Tuning an antibody Fv against HypA

The starting design is an antibody Fv modelled against hydrogenase maturation factor HypA from an Archaeoglobi archaeon.

Target: MHEYSVAYQIYETLKNVISEREDVKRVRKVSLEIGELTMINPEQLEFCFRAIISDDELMSSAELEIEMKKAEVECGRCGRIDEPIMGIFICPKCGGTLKISGGRDLIIKSVDLEVES

Starting design: VH: QVQLQQSGAELSKPGASVKMSCKASGYTSRAALMHWIKQRPGQGLEWIGYIFSNIILYEYNQNFKDKATLTADKSSSTAYMELSSLTSEDSAVYYCARGPIYLDYWGQGTTLTVSS VL: DIQLTQSPSSLAVSAGDNVTMSCKSSQSLLLQFFNRNYLAWYQQKPGQSPKLLIYWASTRNSGVPDRFTGSGSGTDFTLTISRVQVEDLAIYYCHQFLSGGTFGGGTKLEIK

The two are predicted to dock like this:
Amino acid sequence: MHEYSVAYQIYETLKNVISEREDVKRVRKVSLEIGELTMINPEQLEFCFRAIISDDELMSSAELEIEMKKAEVECGRCGRIDEPIMGIFICPKCGGTLKISGGRDLIIKSVDLEVES
Amino acid sequence: QVQLQQSGAELSKPGASVKMSCKASGYTSRAALMHWIKQRPGQGLEWIGYIFSNIILYEYNQNFKDKATLTADKSSSTAYMELSSLTSEDSAVYYCARGPIYLDYWGQGTTLTVSS
Amino acid sequence: DIQLTQSPSSLAVSAGDNVTMSCKSSQSLLLQFFNRNYLAWYQQKPGQSPKLLIYWASTRNSGVPDRFTGSGSGTDFTLTISRVQVEDLAIYYCHQFLSGGTFGGGTKLEIK
Repeated sequence: MHEYSVAYQIYETLKNVISEREDVKRVRKVSLEIGELTMINPEQLEFCFRAIISDDELMSSAELEIEMKKAEVECGRCGRIDEPIMGIFICPKCGGTLKISGGRDLIIKSVDLEVES
Repeated sequence: QVQLQQSGAELSKPGASVKMSCKASGYTSRAALMHWIKQRPGQGLEWIGYIFSNIILYEYNQNFKDKATLTADKSSSTAYMELSSLTSEDSAVYYCARGPIYLDYWGQGTTLTVSS
Repeated sequence: DIQLTQSPSSLAVSAGDNVTMSCKSSQSLLLQFFNRNYLAWYQQKPGQSPKLLIYWASTRNSGVPDRFTGSGSGTDFTLTISRVQVEDLAIYYCHQFLSGGTFGGGTKLEIK
């Protein structure tokens, strides 16, 4: 399951960052930005992530927040294209080649921690 | 150091079922997947599926979804695999292996012989 | 479904030789946003269980000698063994862990 492998990598990244601190009581929220061209199903990702963190003492109650980000699409002749692309990377206005930028990243935007005083 | 101890060799008849076990011990506090792998004599490794020990998260190789049933008992740190409707094609060594995604710990294998 | 093709299926060399074996995937194993290749290499000595050698295509597992080197990206991967020793007699498998899990057919290494 592709989403499982992605969810595990997110979890490992968080554990590595958190393990450098001794004052973390729990993780409250993890915020992600996920590009649409990653082809990641956010509901499936959350399901996998919740399974992985269920036994982790610091993360088991963490909320996962996912924002999906669109790719930027341009035609060399027509400029920015805001219309949906139906799996064909040909300009709907002129039939020319489209340039696609962004939308391929997964970013851990923020991690909200409860720390001990 | 995680150790995986699998149940002993099995001799079965065609059409029967068999259930084998894989017990994890040692450094086992973290949630991880338990994978099952088939290896026929003189053949390569064939992935059967995995199960998460403390939540119903699982995935099967489509070739095994009507053959194998994976279960787990968190309280005993034991994973199980049941093989049904046995044929001679099921004669193999079966490994359990543990890891979050890549398989860093392996059991010793359970040999199943299905008499023709 | 991701297919892995290993070559050669077998080879025999003398102790001290360098050997190279290939694993090709039907789909890219590179997740660009993590810059990680979801490929591992395992060693199975006669009568033993497989043992993890390399993960993330090129990271040696703890205790693995540095004469074992994993390389490659995307669809083409290589395991290289420098100065092969008699104890390296084994079958070597590649394994993808991007989706489910698929093993290659293995490369059998024999020492003359």

Numbering runs sequentially along each chain, not by an antibody scheme. Antibody residues are marked heavy or light, and unmarked residues are the target's. All structures and binding changes here are computational predictions, not observations.

The Fv straddles the target's N-terminal helix. On one side, heavy L33, heavy P100 and heavy I101 gather around Y4 and Y8, while heavy CDR2 covers F47, A51 and I52 and heavy K74 forms a salt bridge with D55. On the other, light F33 and light F34 rest on a patch that includes V6, I10, I40 and L106. Light CDR3 meets H2 and S5. Each step applies swaps to the incumbent, the best design so far, and is judged against it.

Step 1. Q: Heavy A31 grazes I52, and light G100 grazes M1. What does heavy A31L + light G100A do?
A: It gives a predicted loss, and the Fv has no reliable placement. Leucine may crowd the edge of the site, or light CDR3 may need glycine's flexibility, but the two effects cannot be separated. The starting design stays.

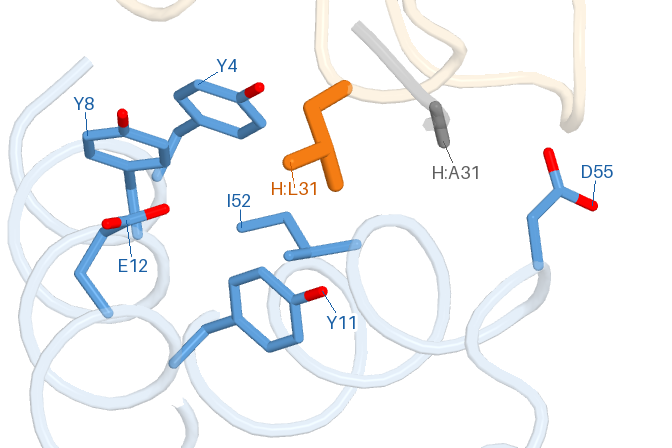
Heavy A31L near target Y4, Y8, Y11, E12, I52 and D55, with the old side chain gray, the new one orange and target residues blue. In every panel, a dashed line is a polar contact in that particular model; the text follows the consensus of the predictions, so the two can differ.

Step 2. Q: Heavy I56 brushes F47, and light F97 hydrogen-bonds to S5 through its backbone. How does heavy I56L + light F97L fare?
A: The pair is predicted to be harmless but no better, so it is not kept. Heavy L56 sits more fully against F47, and light L97 retains the backbone bond, which needs no particular side chain. Losses elsewhere, including heavy P100's bond to Y4, may offset the closer fit.

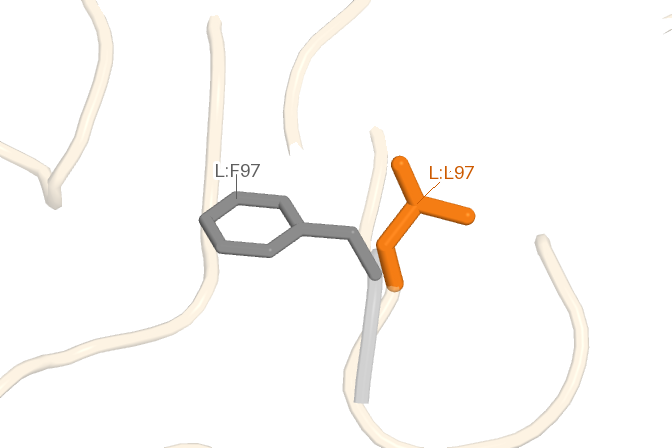
Light F97L, with no target residue close enough to draw.

Step 3. Q: Light F34 lies against V6, Q9 and I10, while light F97 bonds to S5. What comes of light F34S + light F97L?
A: The result is a predicted loss, with no dependable pose, and both swaps are dropped. Since light F97L was tolerated in step 2, suspicion falls on the serine, which is small and polar where a ring covered hydrophobic surface.

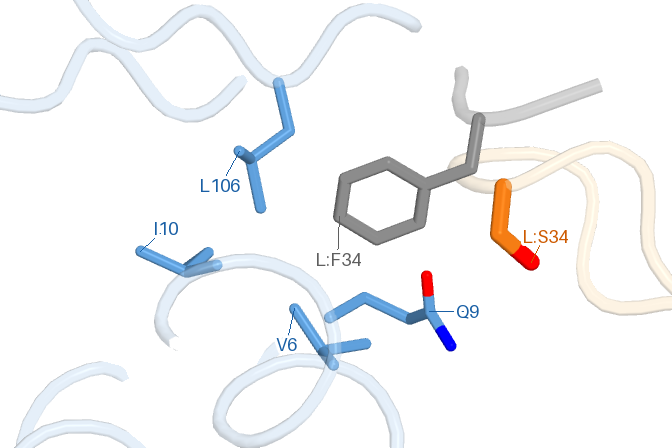
Light F34S beside target V6, Q9, I10 and L106.

Step 4. Q: Light Y38 rests against S5. What happens with light Y38W alone?
A: This swap is predicted to be harmful and is discarded. The model cannot settle the complex, so there are no new contacts to read. Tryptophan's double ring may be too bulky this close to the helix.

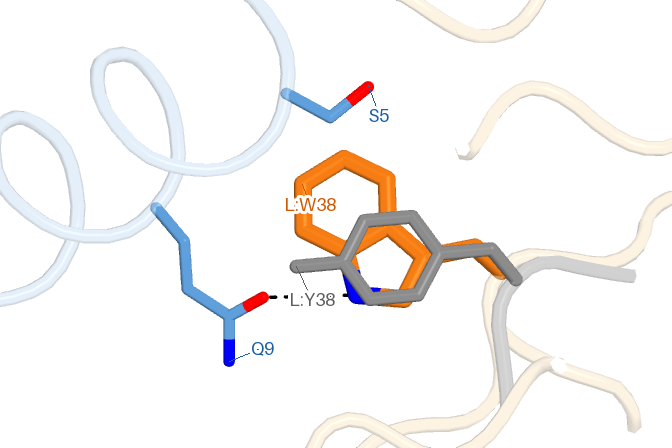
Light Y38W next to target S5 and Q9.

Step 5. Q: Light F34 covers V6, Q9 and I10, and light G100 skims M1. What about light F34W + light G100V?
A: A large predicted loss leaves the incumbent in place, and the binding pose is uncertain. Both swaps add bulk. The larger ring may not fit, or branched valine may distort the glycine's loop, which would agree with step 1.

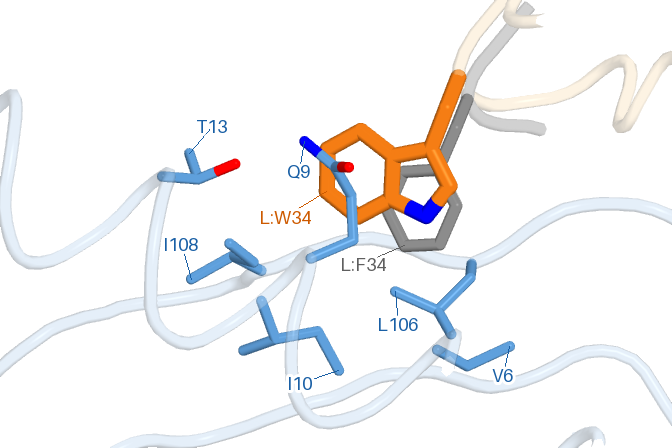
Light F34W among target V6, Q9, I10, T13, L106 and I108.

Step 6. Q: Light L98 touches H2 and bonds to S5 through its backbone, and light F34 lies on V6, Q9 and I10. Where does light F34S + light L98M lead?
A: It leads to a predicted loss without a trustworthy pose, so neither swap stays. Light F34S has now lost with different partners, which points to the missing ring. Methionine's own effect is unknown.

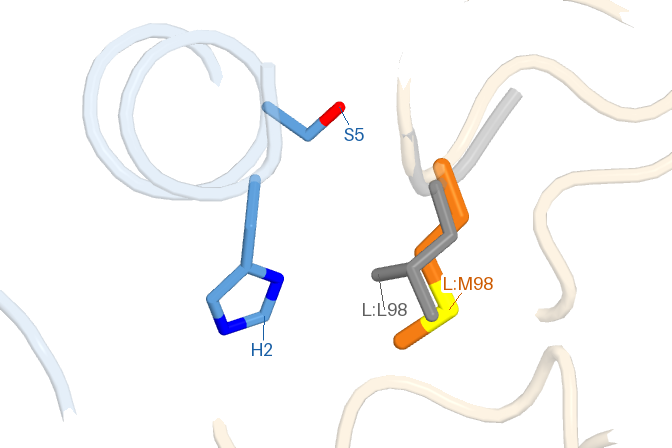
Light L98M near target H2 and S5.

Step 7. Q: Heavy I101 contacts Y4 and Y8, while light S99 only just reaches M1 and H2. What does heavy I101L + light S99D bring?
A: It brings a predicted gain and becomes the incumbent. Heavy L101 keeps both tyrosines and adds S5. Light D99 nestles against M1 and H2 and hydrogen-bonds to their backbone, though heavy E59 loses its packing with M1. A carboxylate plausibly suits the free backbone NH groups at the start of a helix, but either swap could be responsible.

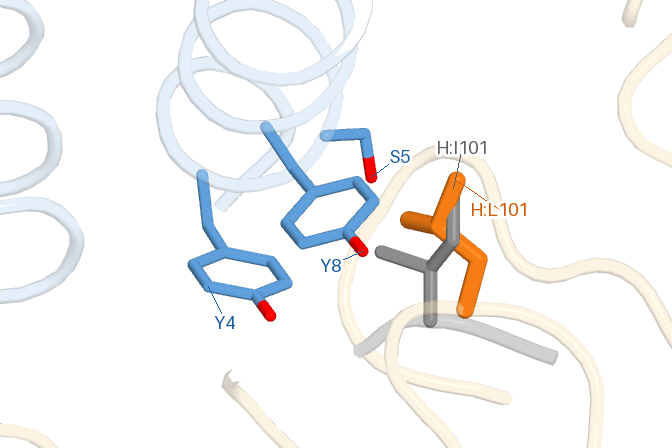
Heavy I101L against target Y4, S5 and Y8.

Step 8. Q: Heavy N54 now hydrogen-bonds to target S54 and the A51 backbone, and heavy L101 touches Y4, S5 and Y8. How does heavy N54L + heavy L101M compare?
A: The pair is predicted to be harmful and is set aside. Heavy L54 cannot make those side-chain bonds and only skims the target, while heavy M101 loses Y4. Some contacts appear elsewhere, but heavy K74's salt bridge with D55 goes. Lost polar contacts and poorer cover of Y4 may both matter.

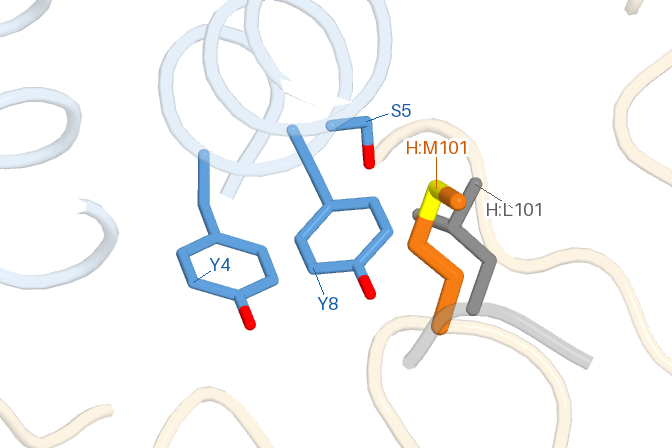
Heavy L101M with target Y4, S5 and Y8.

Step 9. Q: Heavy A31 lightly touches Y8 and I52, and light F33 sits among V6, T38, I40, D105 and L106. What follows from heavy A31P + light F33W?
A: A predicted gain follows, and both swaps are carried forward. Heavy P31 fits against Y11 and I52, perhaps because it is compact where step 1's leucine was longer. Light W33 gives up V6 but keeps the rest and hydrogen-bonds to the R104 backbone, presumably through the ring NH that phenylalanine lacks. Light R36 also gains a salt bridge with E12. The credit cannot be divided between the swaps.

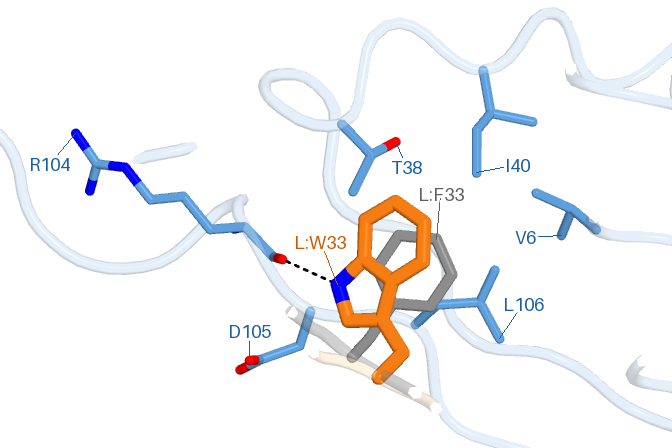
Light F33W amid target V6, T38, I40, R104, D105 and L106.

Step 10. Q: Light L98 leans on H2, with a backbone bond to S5. What is the effect of light L98Y?
A: On its own it is predicted to be helpful, and it joins the incumbent. Light Y98 keeps those contacts and adds a bond from its backbone to H2. Light L31 now reaches V6 and Q9, and heavy I56 closes on F47. The new bond does not use the tyrosine hydroxyl, so the ring probably helps by seating the loop better against the histidine.

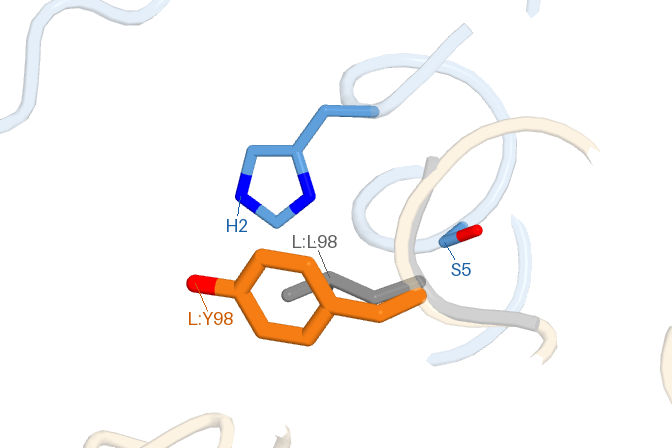
Light L98Y beside target H2 and S5.

Step 11. Q: Heavy L57 touches Y4, F47 and A51, while light Y38 rests on S5 and hydrogen-bonds to its backbone and to Q9. How does heavy L57W + light Y38H turn out?
A: The outcome is a predicted loss, and the incumbent holds. Heavy W57 trades A51 for M1 and C48. Light H38 still bonds to S5 and Q9 but no longer nestles against S5. Heavy CDR2 picks up other contacts, yet the light L31 and heavy I56 gains of step 10 vanish. The bulky tryptophan may shift the whole fit, though it is not tested alone.

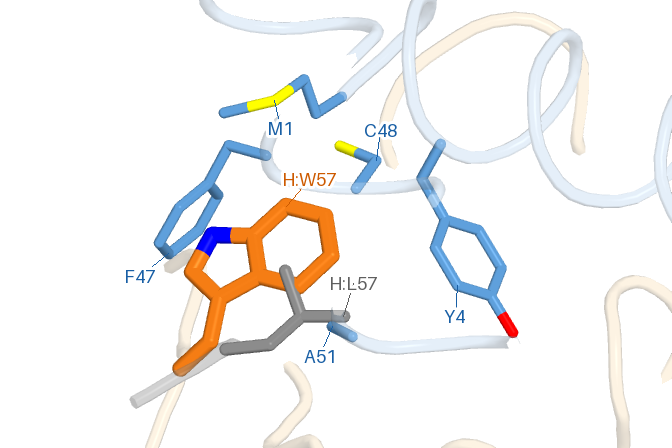
Heavy L57W among target M1, Y4, F47, C48 and A51.

Step 12. Q: With light Y38 bonded to the S5 backbone and Q9, what does light Y38D do?
A: It is predicted to be neutral and is not adopted. Light D38 bonds to both S5 and Q9, and heavy L101 reaches Q9, while a few light-chain contacts lapse. A small polar group can apparently replace the ring here. That casts more suspicion on heavy L57W in step 11 and fits crowding as the trouble in step 4.

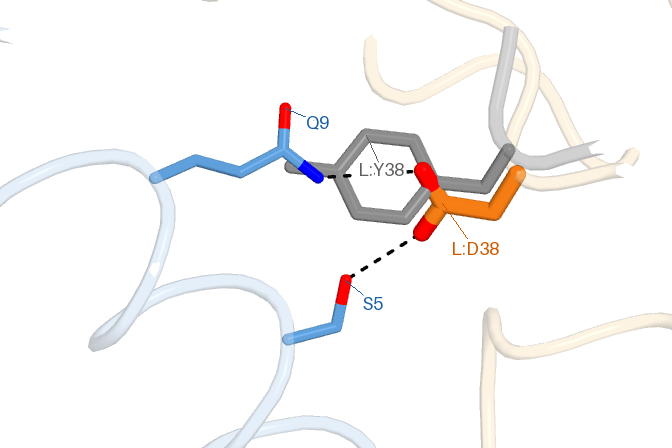
Light Y38D facing target S5 and Q9.

Step 13. Q: Heavy Y50 has glancing contact with M1 and Y4, and light F97 bonds to S5 by its backbone. What results from heavy Y50R + light F97L?
A: They are predicted to be harmful together and are left out. Heavy R50 presses on Y4 and light L97 keeps its bond, but heavy P100 loses its bond to Y4 and heavy P31 leaves I52. Given step 2, arginine is the likelier cause, perhaps because its long, charged side chain disturbs the surroundings of Y4.

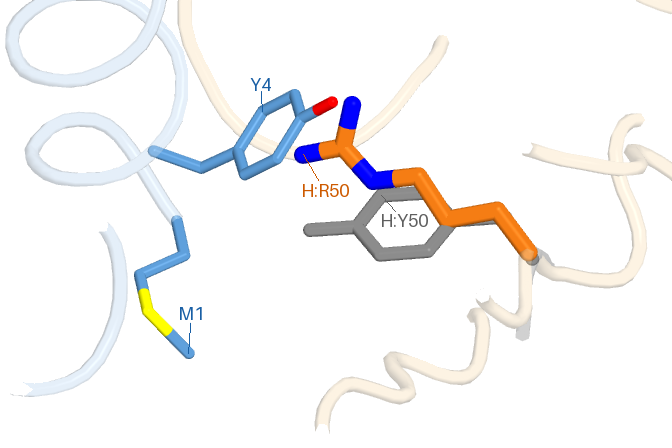
Heavy Y50R near target M1 and Y4.

Step 14. Q: Heavy I56 lies against F47, and light R36 bonds to Q9 and forms a salt bridge with E12. What does heavy I56V + light R36N change?
A: Predicted binding is about the same, so the incumbent remains. Heavy V56 still reaches F47, and light N36 keeps the bond to Q9. The salt bridge goes, as does light L31's contact with Q9. The bridge may be worth little because water competes for surface charges.

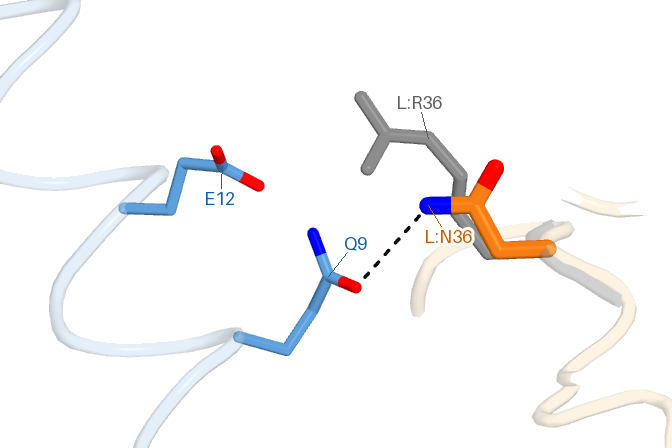
Light R36N with target Q9 and E12.

Step 15. Q: Light F97 meets S5 through a backbone hydrogen bond. What does light F97Y do?
A: It is predicted to be harmless, with no gain to keep. The bond persists and the added hydroxyl finds no target partner, consistent with a position that binds through its main chain.

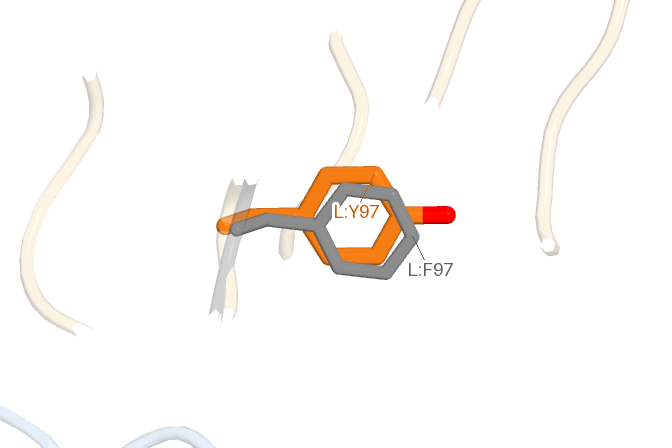
Light F97Y, with no target residue near enough to show.

Step 16. Q: Heavy F52 covers A51 and I52, and heavy N54 by now only grazes A51. How does heavy F52L + heavy N54D fare?
A: There is no clear predicted gain or loss, and the pair is not retained. Heavy L52 keeps A51 but loses I52, and heavy D54 makes no lasting target contact. This edge seems forgiving, perhaps because heavy N54 no longer has the bonds it held going into step 8.

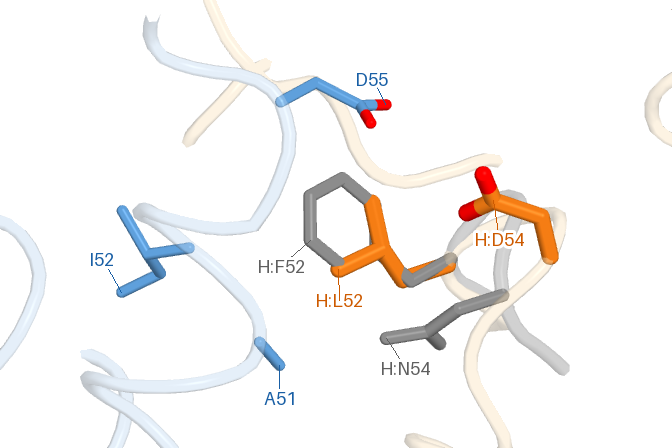
Heavy F52L + heavy N54D near target A51, I52 and D55.

Step 17. Q: Heavy P100 sits against Y8 and bonds to Y4 through its backbone. What comes of heavy P100N?
A: The swap is predicted to be neutral and is not taken up. Heavy N100 keeps those contacts and adds hydrogen bonds to both tyrosines. However, heavy P31 loses Y11 and I52, and heavy L101 loses Y4, so the new bonds may simply pay for lost packing.

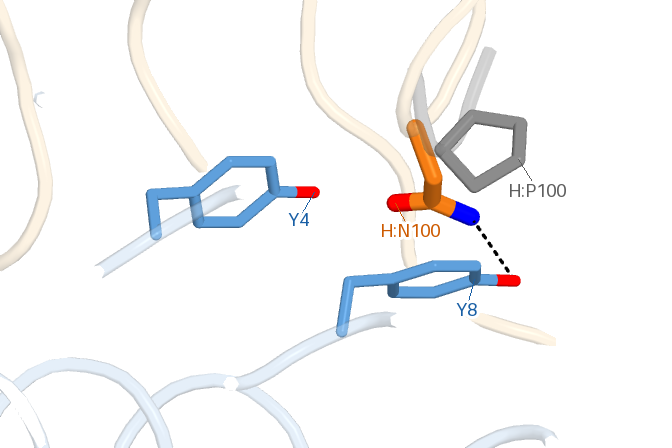
Heavy P100N beside target Y4 and Y8.

The best design is the incumbent from step 10, carrying heavy A31P + heavy I101L + light F33W + light L98Y + light S99D. It shows a large predicted gain over the start, and its interface is modelled with confidence.

Final design: VH: QVQLQQSGAELSKPGASVKMSCKASGYTSRPALMHWIKQRPGQGLEWIGYIFSNIILYEYNQNFKDKATLTADKSSSTAYMELSSLTSEDSAVYYCARGPLYLDYWGQGTTLTVSS VL: DIQLTQSPSSLAVSAGDNVTMSCKSSQSLLLQWFNRNYLAWYQQKPGQSPKLLIYWASTRNSGVPDRFTGSGSGTDFTLTISRVQVEDLAIYYCHQFYDGGTFGGGTKLEIK

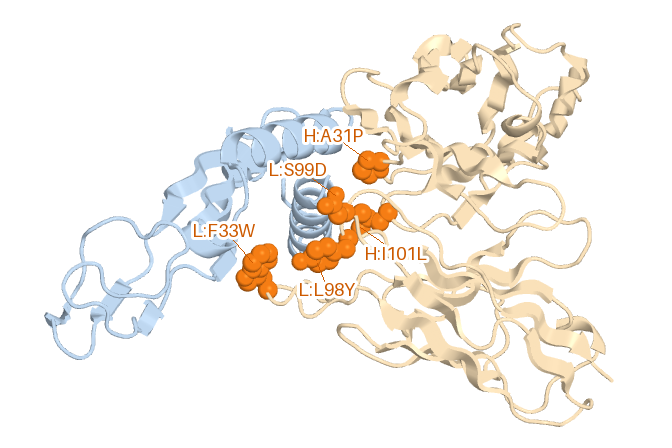
The whole final complex, with the target pale blue, the Fv pale orange and side chains that differ from the start as orange spheres.

What does this target want from a binder? The predictions favor a close hold on its N-terminal helix, with hydrophobic cover on both sides. At the tip, they favor tyrosine at light 98 against H2 and aspartate at light 99 for the M1 and H2 backbone. Along the helix, they favor leucine at heavy 101 for Y4 and Y8, and a polar group at light 38 that can bond to S5 and Q9. On the flanks, they favor proline at heavy 31 near Y11 and I52, leucine at heavy 57 by F47, tryptophan at light 33 by I40, R104 and L106, and phenylalanine at light 34 over I10. Of the adopted swaps, only light L98Y was tested alone.

Conservative changes at heavy 52, heavy 56 and light 97 appear tolerated, and the salt bridge to E12 seems dispensable. The predictions argue against tryptophan at light 38 and, from paired swaps only, against serine or tryptophan at light 34, replacing the glycine at light 100, tryptophan at heavy 57 and arginine at heavy 50. New contacts are not expected to help much if they displace the packing around them.